Client: My target is a bacterial DUF4325 domain-containing protein: MFGFNKMVIELKKIGTTLISRQTGKEAFLAIQPILQNLKSDEKVEIDFEGVMTFSPSWGAEFLMPLFKKYGQNLILKNTHNGSVQSTLEFLEQIENIKFKK

The starting nanobody is: QVQLQESGGGLVQAGGSLRLSCAASGRTSSIKVVGWYRQAPGKEREFVATIYIHGYTDYADSVKGRFTISRDNAKNTVYLQMNSLKPEDTAVYYCAANLKIIIPRIARKASGFDYWGQGTQVTVSS

Predicted starting complex, target first:
């Protein structure tokens, strides 16, 4: 039980509309104890399936600290929604980074 | 894709102990979080405890210090050790699992979990 090497975080159960800075920060802080003992070869996957709205504020509070911490081990999946794509492109431009997909 | 079966329920006097088991089968290596919930007659299903991959645990305030969630990965089993039982602990106890990480606030809601067992009755007499 409990497989390793792949920690998939399901965003749609937090909500399908991810807008406020506060709730983005709360989500980031909430997953930290869960990720605390992550092995160095494990990936953190963020699953955008079912997310309809994803704001730059929410993304900045949730994704940017994860990217800083995990870098190439942070993988974004199911990012085809237009709001998600627009926010990711904006964050990539502003922060001069490239998310791994 | 995952099946869950609870066992270990029964009748016990107040102050007693029980250990519940949740045996998982199917895609058990994909399980990222397992929780225990309970439902008393006429009440909504309420959160009891969760255990995550890598060992993080969370408990409802009403059971902290009395209940302990644990696991045996080799046996595909999660346990709920229930000590100092009270009549208020009387309920059907369900185990639940999710194949993706959900944040603790969402895991405190039954709607956070995709897979459920059938439940086991715990009755605490005064």
């Amino acid at each position: 039980m409990f497989g390793f090497n792949k920690m998939v975080i399901e965003l749609k159960k937090i909500g399908t509309t991810l807008i406020s800075r506060q709730t983005g920060k709360e989500a980031f802080l909430a997953i930290q104890p869960i990720l605390q003992n992550l092995k160095s070869d494990e990936k953190v996957e963020i699953d955008f399936e079912g997310v309809m709205t994803f704001s730059p504020s929410w993304g900045a509070e949730f994704l940017m600290p994860l990217f800083k911490k995990y870098g190439q081990n942070l993988i974004l999946k199911n990012t085809h929604n237009g709001s998600v794509q627009s926010t990711l492109e904006f964050l990539e431009q502003i922060e001069n980074i490239k998310f791994k997909k | 894709q995952v099946q869950l079966q609870e066992s270990g329920g029964g009748l016990v006097q107040a102050g007693g102990s029980l250990r519940l088991s949740c045996a998982a089968s199917g895609r058990t290596s994909s399980i990222k979080v397992v929780g225990w919930y309970r439902q008393a007659p006429g009440k909504e299903r309420e959160f009891v405890a969760t255990i995550y991959i890598h060992g993080y645990t969370d408990y409802a305030d009403s059971v902290k210090g009395r209940f302990t969630i644990s696991r045996d990965n080799a046996k595909n089993t999660v346990y709920l050790q229930m000590n100092s039982l009270k009549p208020e602990d009387t309920a059907v106890y369900y185990c639940a699992a999710n194949l993706k990480i959900i944040i603790p606030r969402i895991a405190r809601k039954a709607s956070g979990f995709d897979y459920w067992g059938q439940g086991t009755q715990v009755t605490v007499s005064s």

What does the site look like?

Consultant: The binder's CDR1 and framework surround the target's N-terminal M1, F2 and G3. CDR3 pairs with the target strand at V8 and E10 and covers helix residues K13, I14, A30 and I34, while CDR2 meets the target around P33 to N37. The structures and binding effects here are all predictions, not measurements.

Client: What does S111Q do in CDR3?

Consultant: S111 only grazes target K13. The change is expected to hurt badly. No reliable pose emerges, and so faint an original contact doesn't explain why.

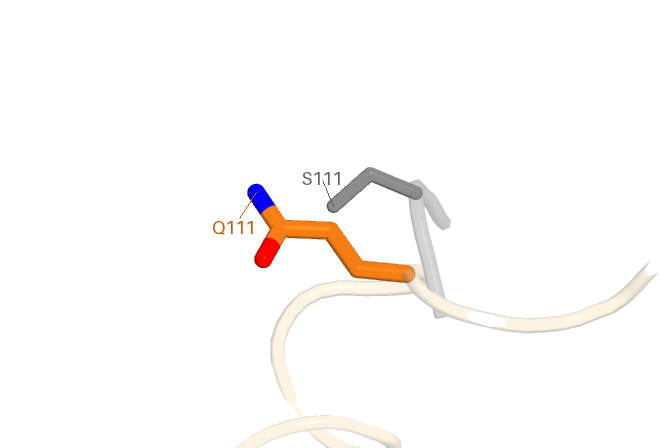
S111Q is shown with the old side chain gray and the new one orange; target residues, otherwise blue, are too distant to appear. Each close-up shows one of several predicted models, with close polar atoms joined by dashes; only those that persist from model to model count as bonds in the text.

Client: And K32H in CDR1?

Consultant: K32 brushes target F2, G3 and K6. Histidine is expected to help, making this the best design so far. It rests against target M7 and V8 and hydrogen-bonds to the V8 backbone, so the compact ring probably suits the strand better than flexible lysine.

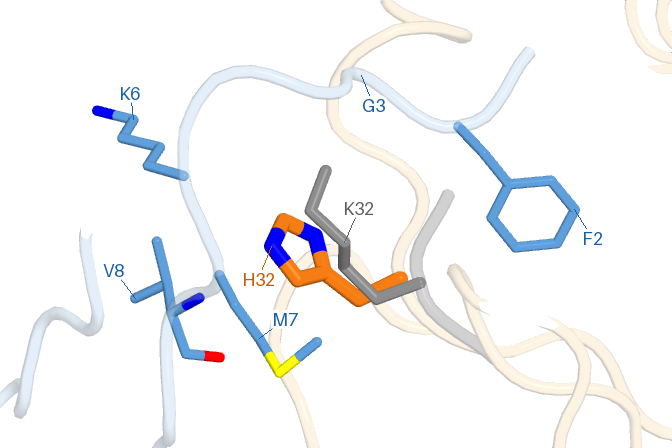
K32H is shown with target F2, G3, K6, M7 and V8.

Client: Keeping H32, what about I51T in CDR2?

Consultant: I51 makes marginal contact with target F2. This variant is expected to hurt. Threonine has no lasting target contact, and CDR1's contacts rearrange, with H32 losing its hydrogen bond. Hydrophobic bulk here may support the neighbouring loop.

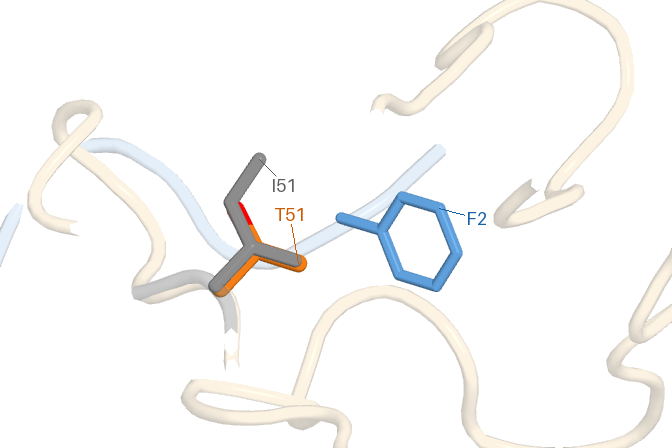
I51T is shown with target F2.

Client: How does I31P fare in CDR1?

Consultant: The binder's I31 lies against target M1 and F2. Little difference is expected, so isoleucine stays. Proline gives up that packing, and binder T28 and S29 lose their backbone bonds to the target, suggesting these contacts are dispensable.

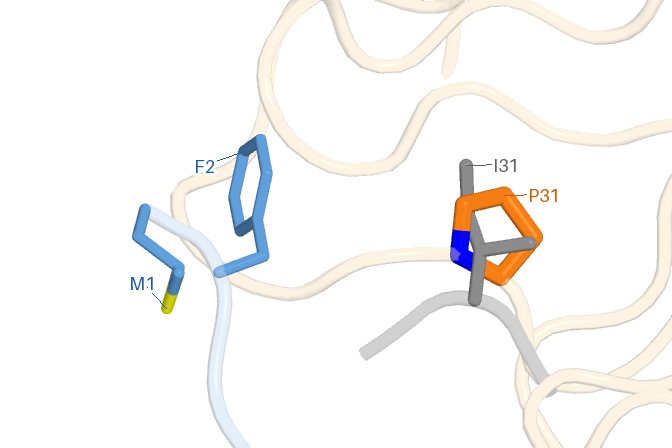
I31P appears beside target M1 and F2.

Client: What about F113W in CDR3?

Consultant: F113 just reaches target K13. The change is expected to help, and joins H32 in the best design so far. Tryptophan touches K13 just as lightly, and binder N98 loses hydrogen bonds to target E10 and K13, so the contacts don't explain the gain.

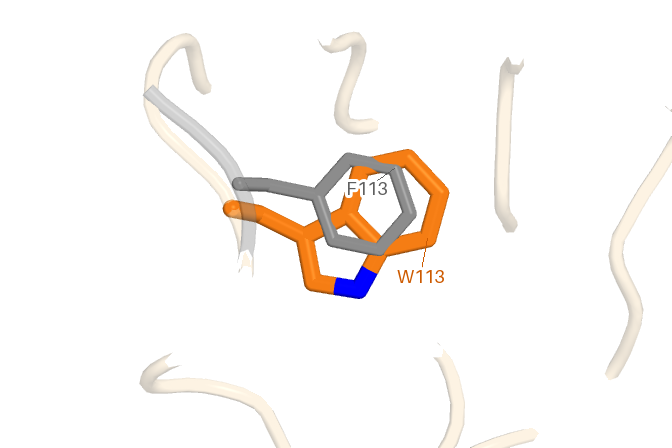
F113W is shown with no target residue near enough to draw.

Client: And I51W?

Consultant: I51 still only skims target F2. Tryptophan is expected to neither help nor hurt, and isn't kept. It packs against F2, while other contacts come and go. Together with I51T, this suggests the position needs hydrophobic bulk, and isoleucine supplies enough.

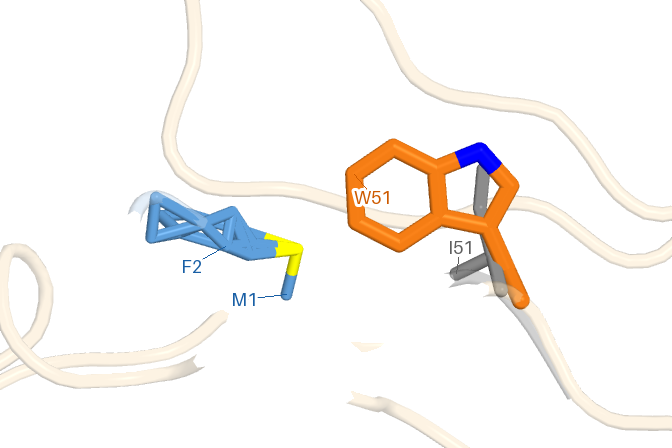
I51W is shown with target M1 and F2.

Client: What happens with G112R in CDR3?

Consultant: The G112 backbone hydrogen-bonds to target K13. Arginine is expected to hurt considerably. It bonds to the K13 backbone, and binder I103 gains contact with target I31, so the contacts don't account for the loss. Perhaps the loop needs glycine's conformational freedom.

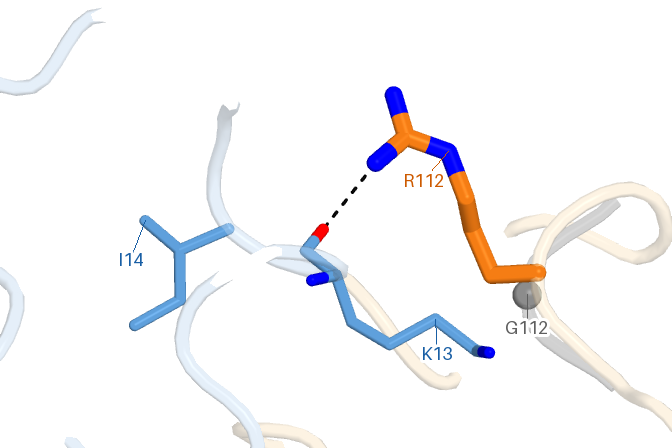
G112R appears with target K13 and I14.

Client: And I101H, in the same loop?

Consultant: I101 nestles among target M7, V8, I9 and I34, pairing its backbone with V8 and E10. This change is expected to hurt severely. The complex has no dependable pose, plausibly because a polar ring fits that hydrophobic patch poorly.

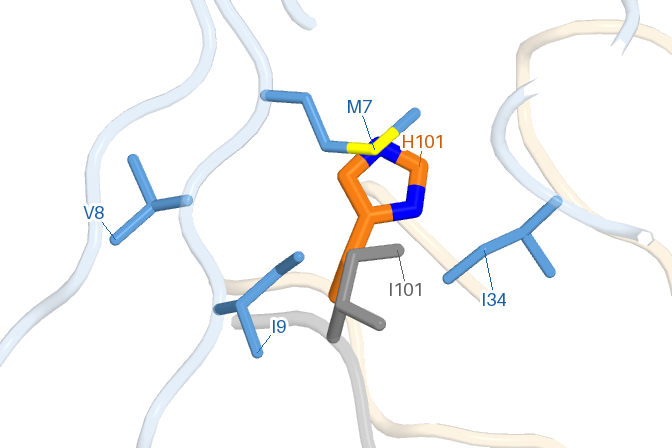
I101H is shown with target M7, V8, I9 and I34.

Client: What does Y56I do in CDR2?

Consultant: Y56 leans on target P33 and I34. Replacing it is expected to hurt. Isoleucine touches target Q36 instead, and binder P104 loses target A30. The broad aromatic ring probably covers this helix better.

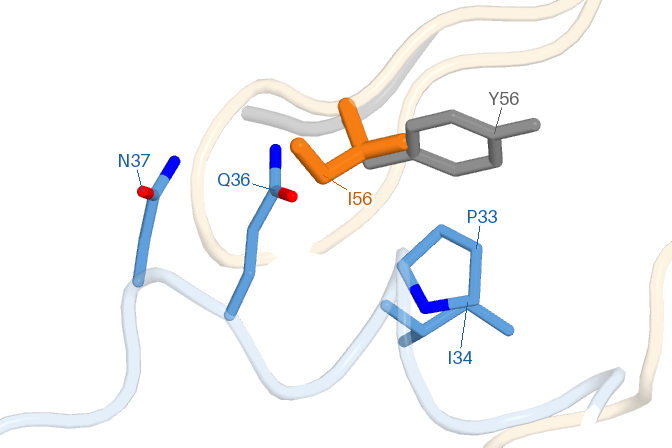
Y56I is shown with target P33, I34, Q36 and N37.

Client: How about I106Q in CDR3?

Consultant: I106 sits against target K13. Glutamine is expected to hurt a great deal. It still contacts K13, but binder P104 parts from target A30. Isoleucine may better match lysine's hydrocarbon stem and steady the loop.

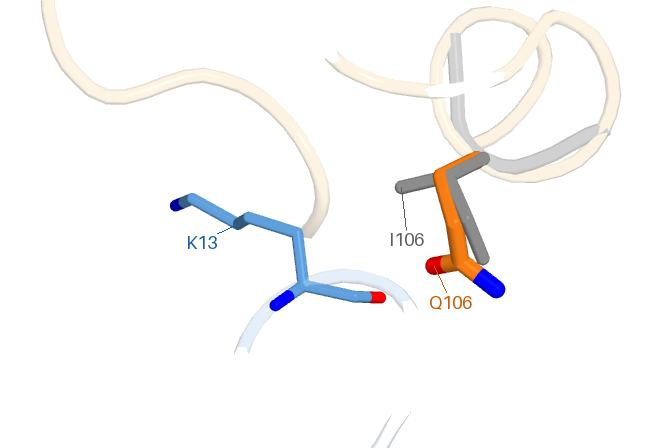
I106Q appears beside target K13.

Client: And H54G in CDR2?

Consultant: H54 touches target F4, M7, N37 and L38, hydrogen-bonds to E42, and bonds through its backbone to N37. Glycine is expected to help, so the best design so far becomes K32H/H54G/F113W. Only the backbone bond remains at this position, while binder N73 gains packing with target F2. Removing the side chain may relieve crowding or ease the turn.

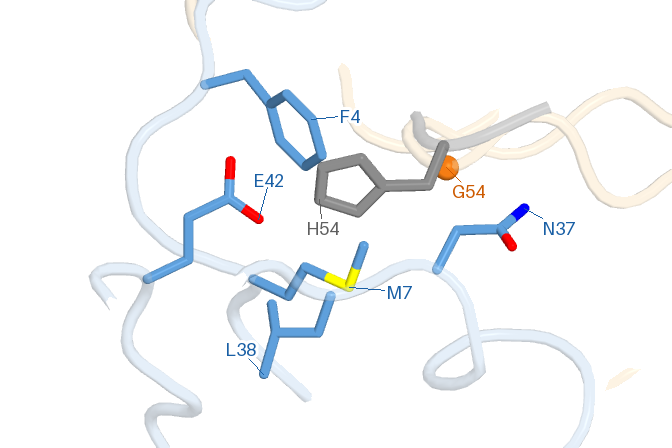
H54G is shown with target F4, M7, N37, L38 and E42.

Client: What about nearby Y52L?

Consultant: Y52 presses against target I34. This variant is expected to hurt sharply. Without a trustworthy pose the reason is uncertain, but the flat ring may provide a fit that leucine cannot.

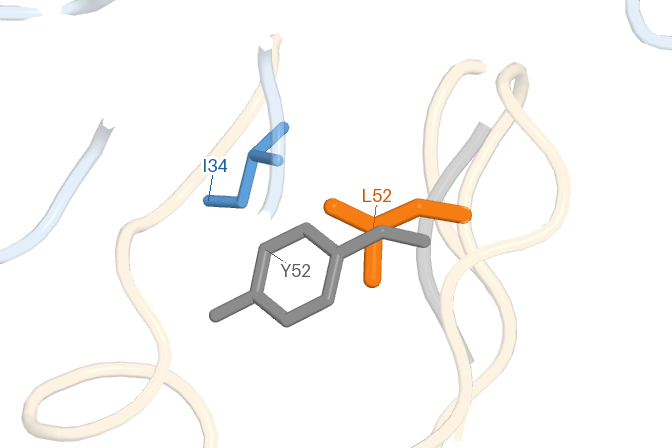
Y52L appears with target I34.

Client: And S29R in CDR1?

Consultant: S29 shares a backbone hydrogen bond with target G3. Predicted binding is about the same, and serine stays. Arginine keeps that bond, which probably depends little on the side chain.

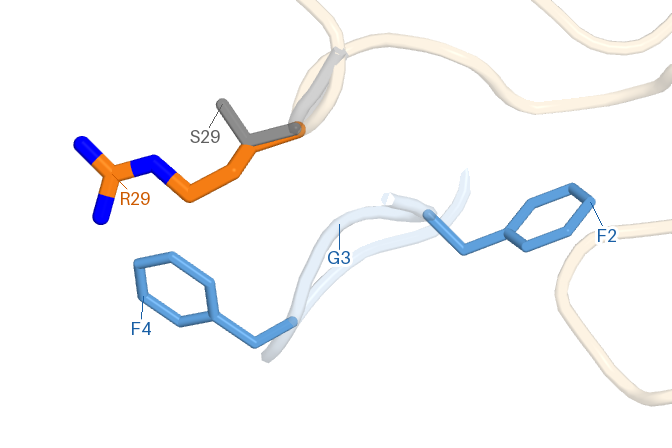
S29R is shown with target F2, G3 and F4.

Client: What does G54E do?

Consultant: G54 has just its backbone bond to target N37. Glutamate is expected to hurt greatly. It reaches target M7 but loses that bond and sits near target E42. Charge repulsion probably adds to the cost of restoring a side chain.

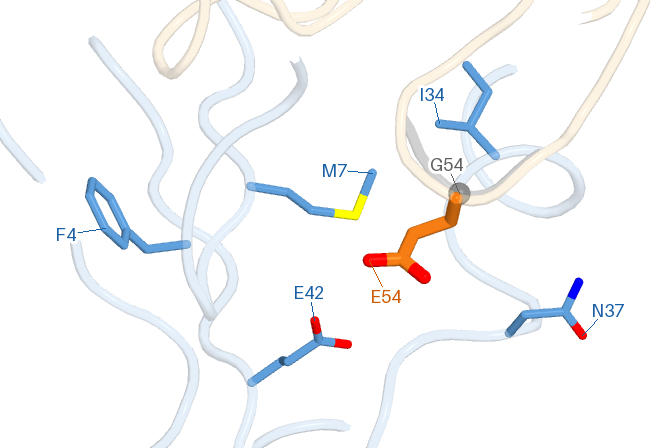
G54E is shown with target F4, M7, I34, N37 and E42.

Client: How does T28M fare in CDR1?

Consultant: T28 touches target M1 and pairs its backbone with F2. No real change is expected, so threonine remains. Methionine makes no stable contact and nearby backbone bonds disappear, while binder V78 trades target M1 for F2. The target's N-terminus seems able to settle in several ways.

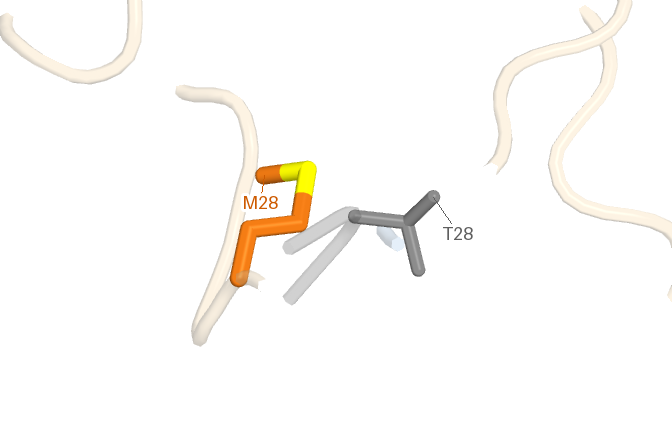
T28M is shown with the old binder laid onto the new pose and no target residue close enough to draw.

Client: And I101M?

Consultant: I101 bridges the target strand and I34, with backbone bonds to V8 and E10. Methionine is expected to hurt badly. It reaches target I31 but loses the V8 packing and E10 bond, and binder I53 and P104 also lose contacts. Taken with I101H, this suggests isoleucine's branched, strand-favoring shape matters along with its hydrophobicity.

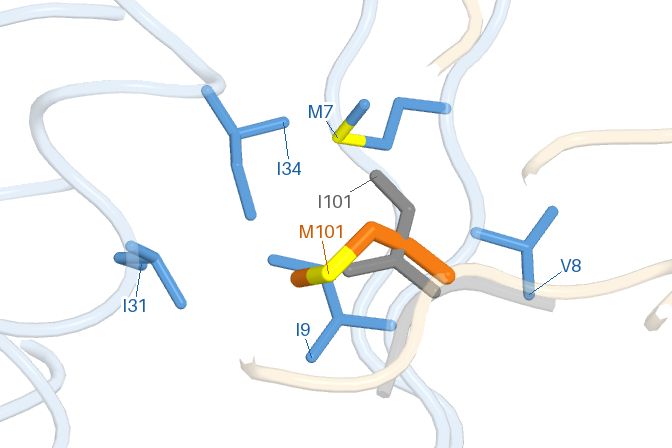
I101M is shown with target M7, V8, I9, I31 and I34.

Client: Which design is best overall?

Consultant: K32H/H54G/F113W, which is predicted to bind far better than the start, with a confidently modelled interface: QVQLQESGGGLVQAGGSLRLSCAASGRTSSIHVVGWYRQAPGKEREFVATIYIGGYTDYADSVKGRFTISRDNAKNTVYLQMNSLKPEDTAVYYCAANLKIIIPRIARKASGWDYWGQGTQVTVSS

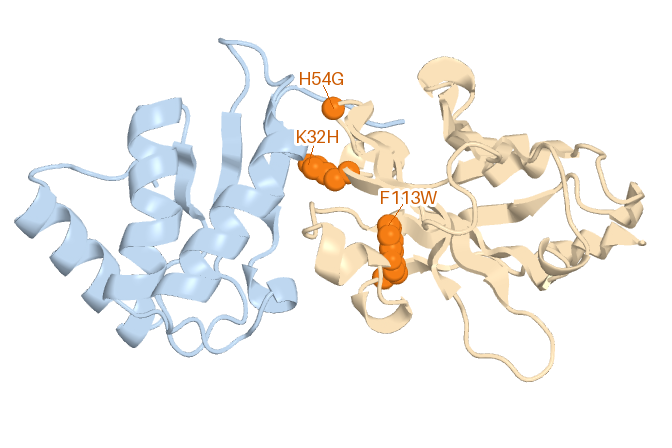
The whole final complex shows the target pale blue, the binder pale orange and the changed side chains as orange spheres.

Client: So what does this target want from a binder?

Consultant: The predictions favor a hydrophobic CDR3, with I101 paired along the target strand, I103 and P104 on the helices, and I106 against target K13. Binder K100 and D114 add salt bridges to target D47 and K13, though no variant tests them. Also favored in the binder are aromatic Y52 and Y56 on target I34, H32 at the strand, tryptophan at 113, hydrophobic bulk at 51, and small residues at 54, 111 and 112. Positions 28, 29 and 31 appear tolerant. The predictions argue against negative charge near target E42, polar replacements at binder positions 51, 101 and 106, and even hydrophobic substitutes of a different shape at 52, 56 and 101.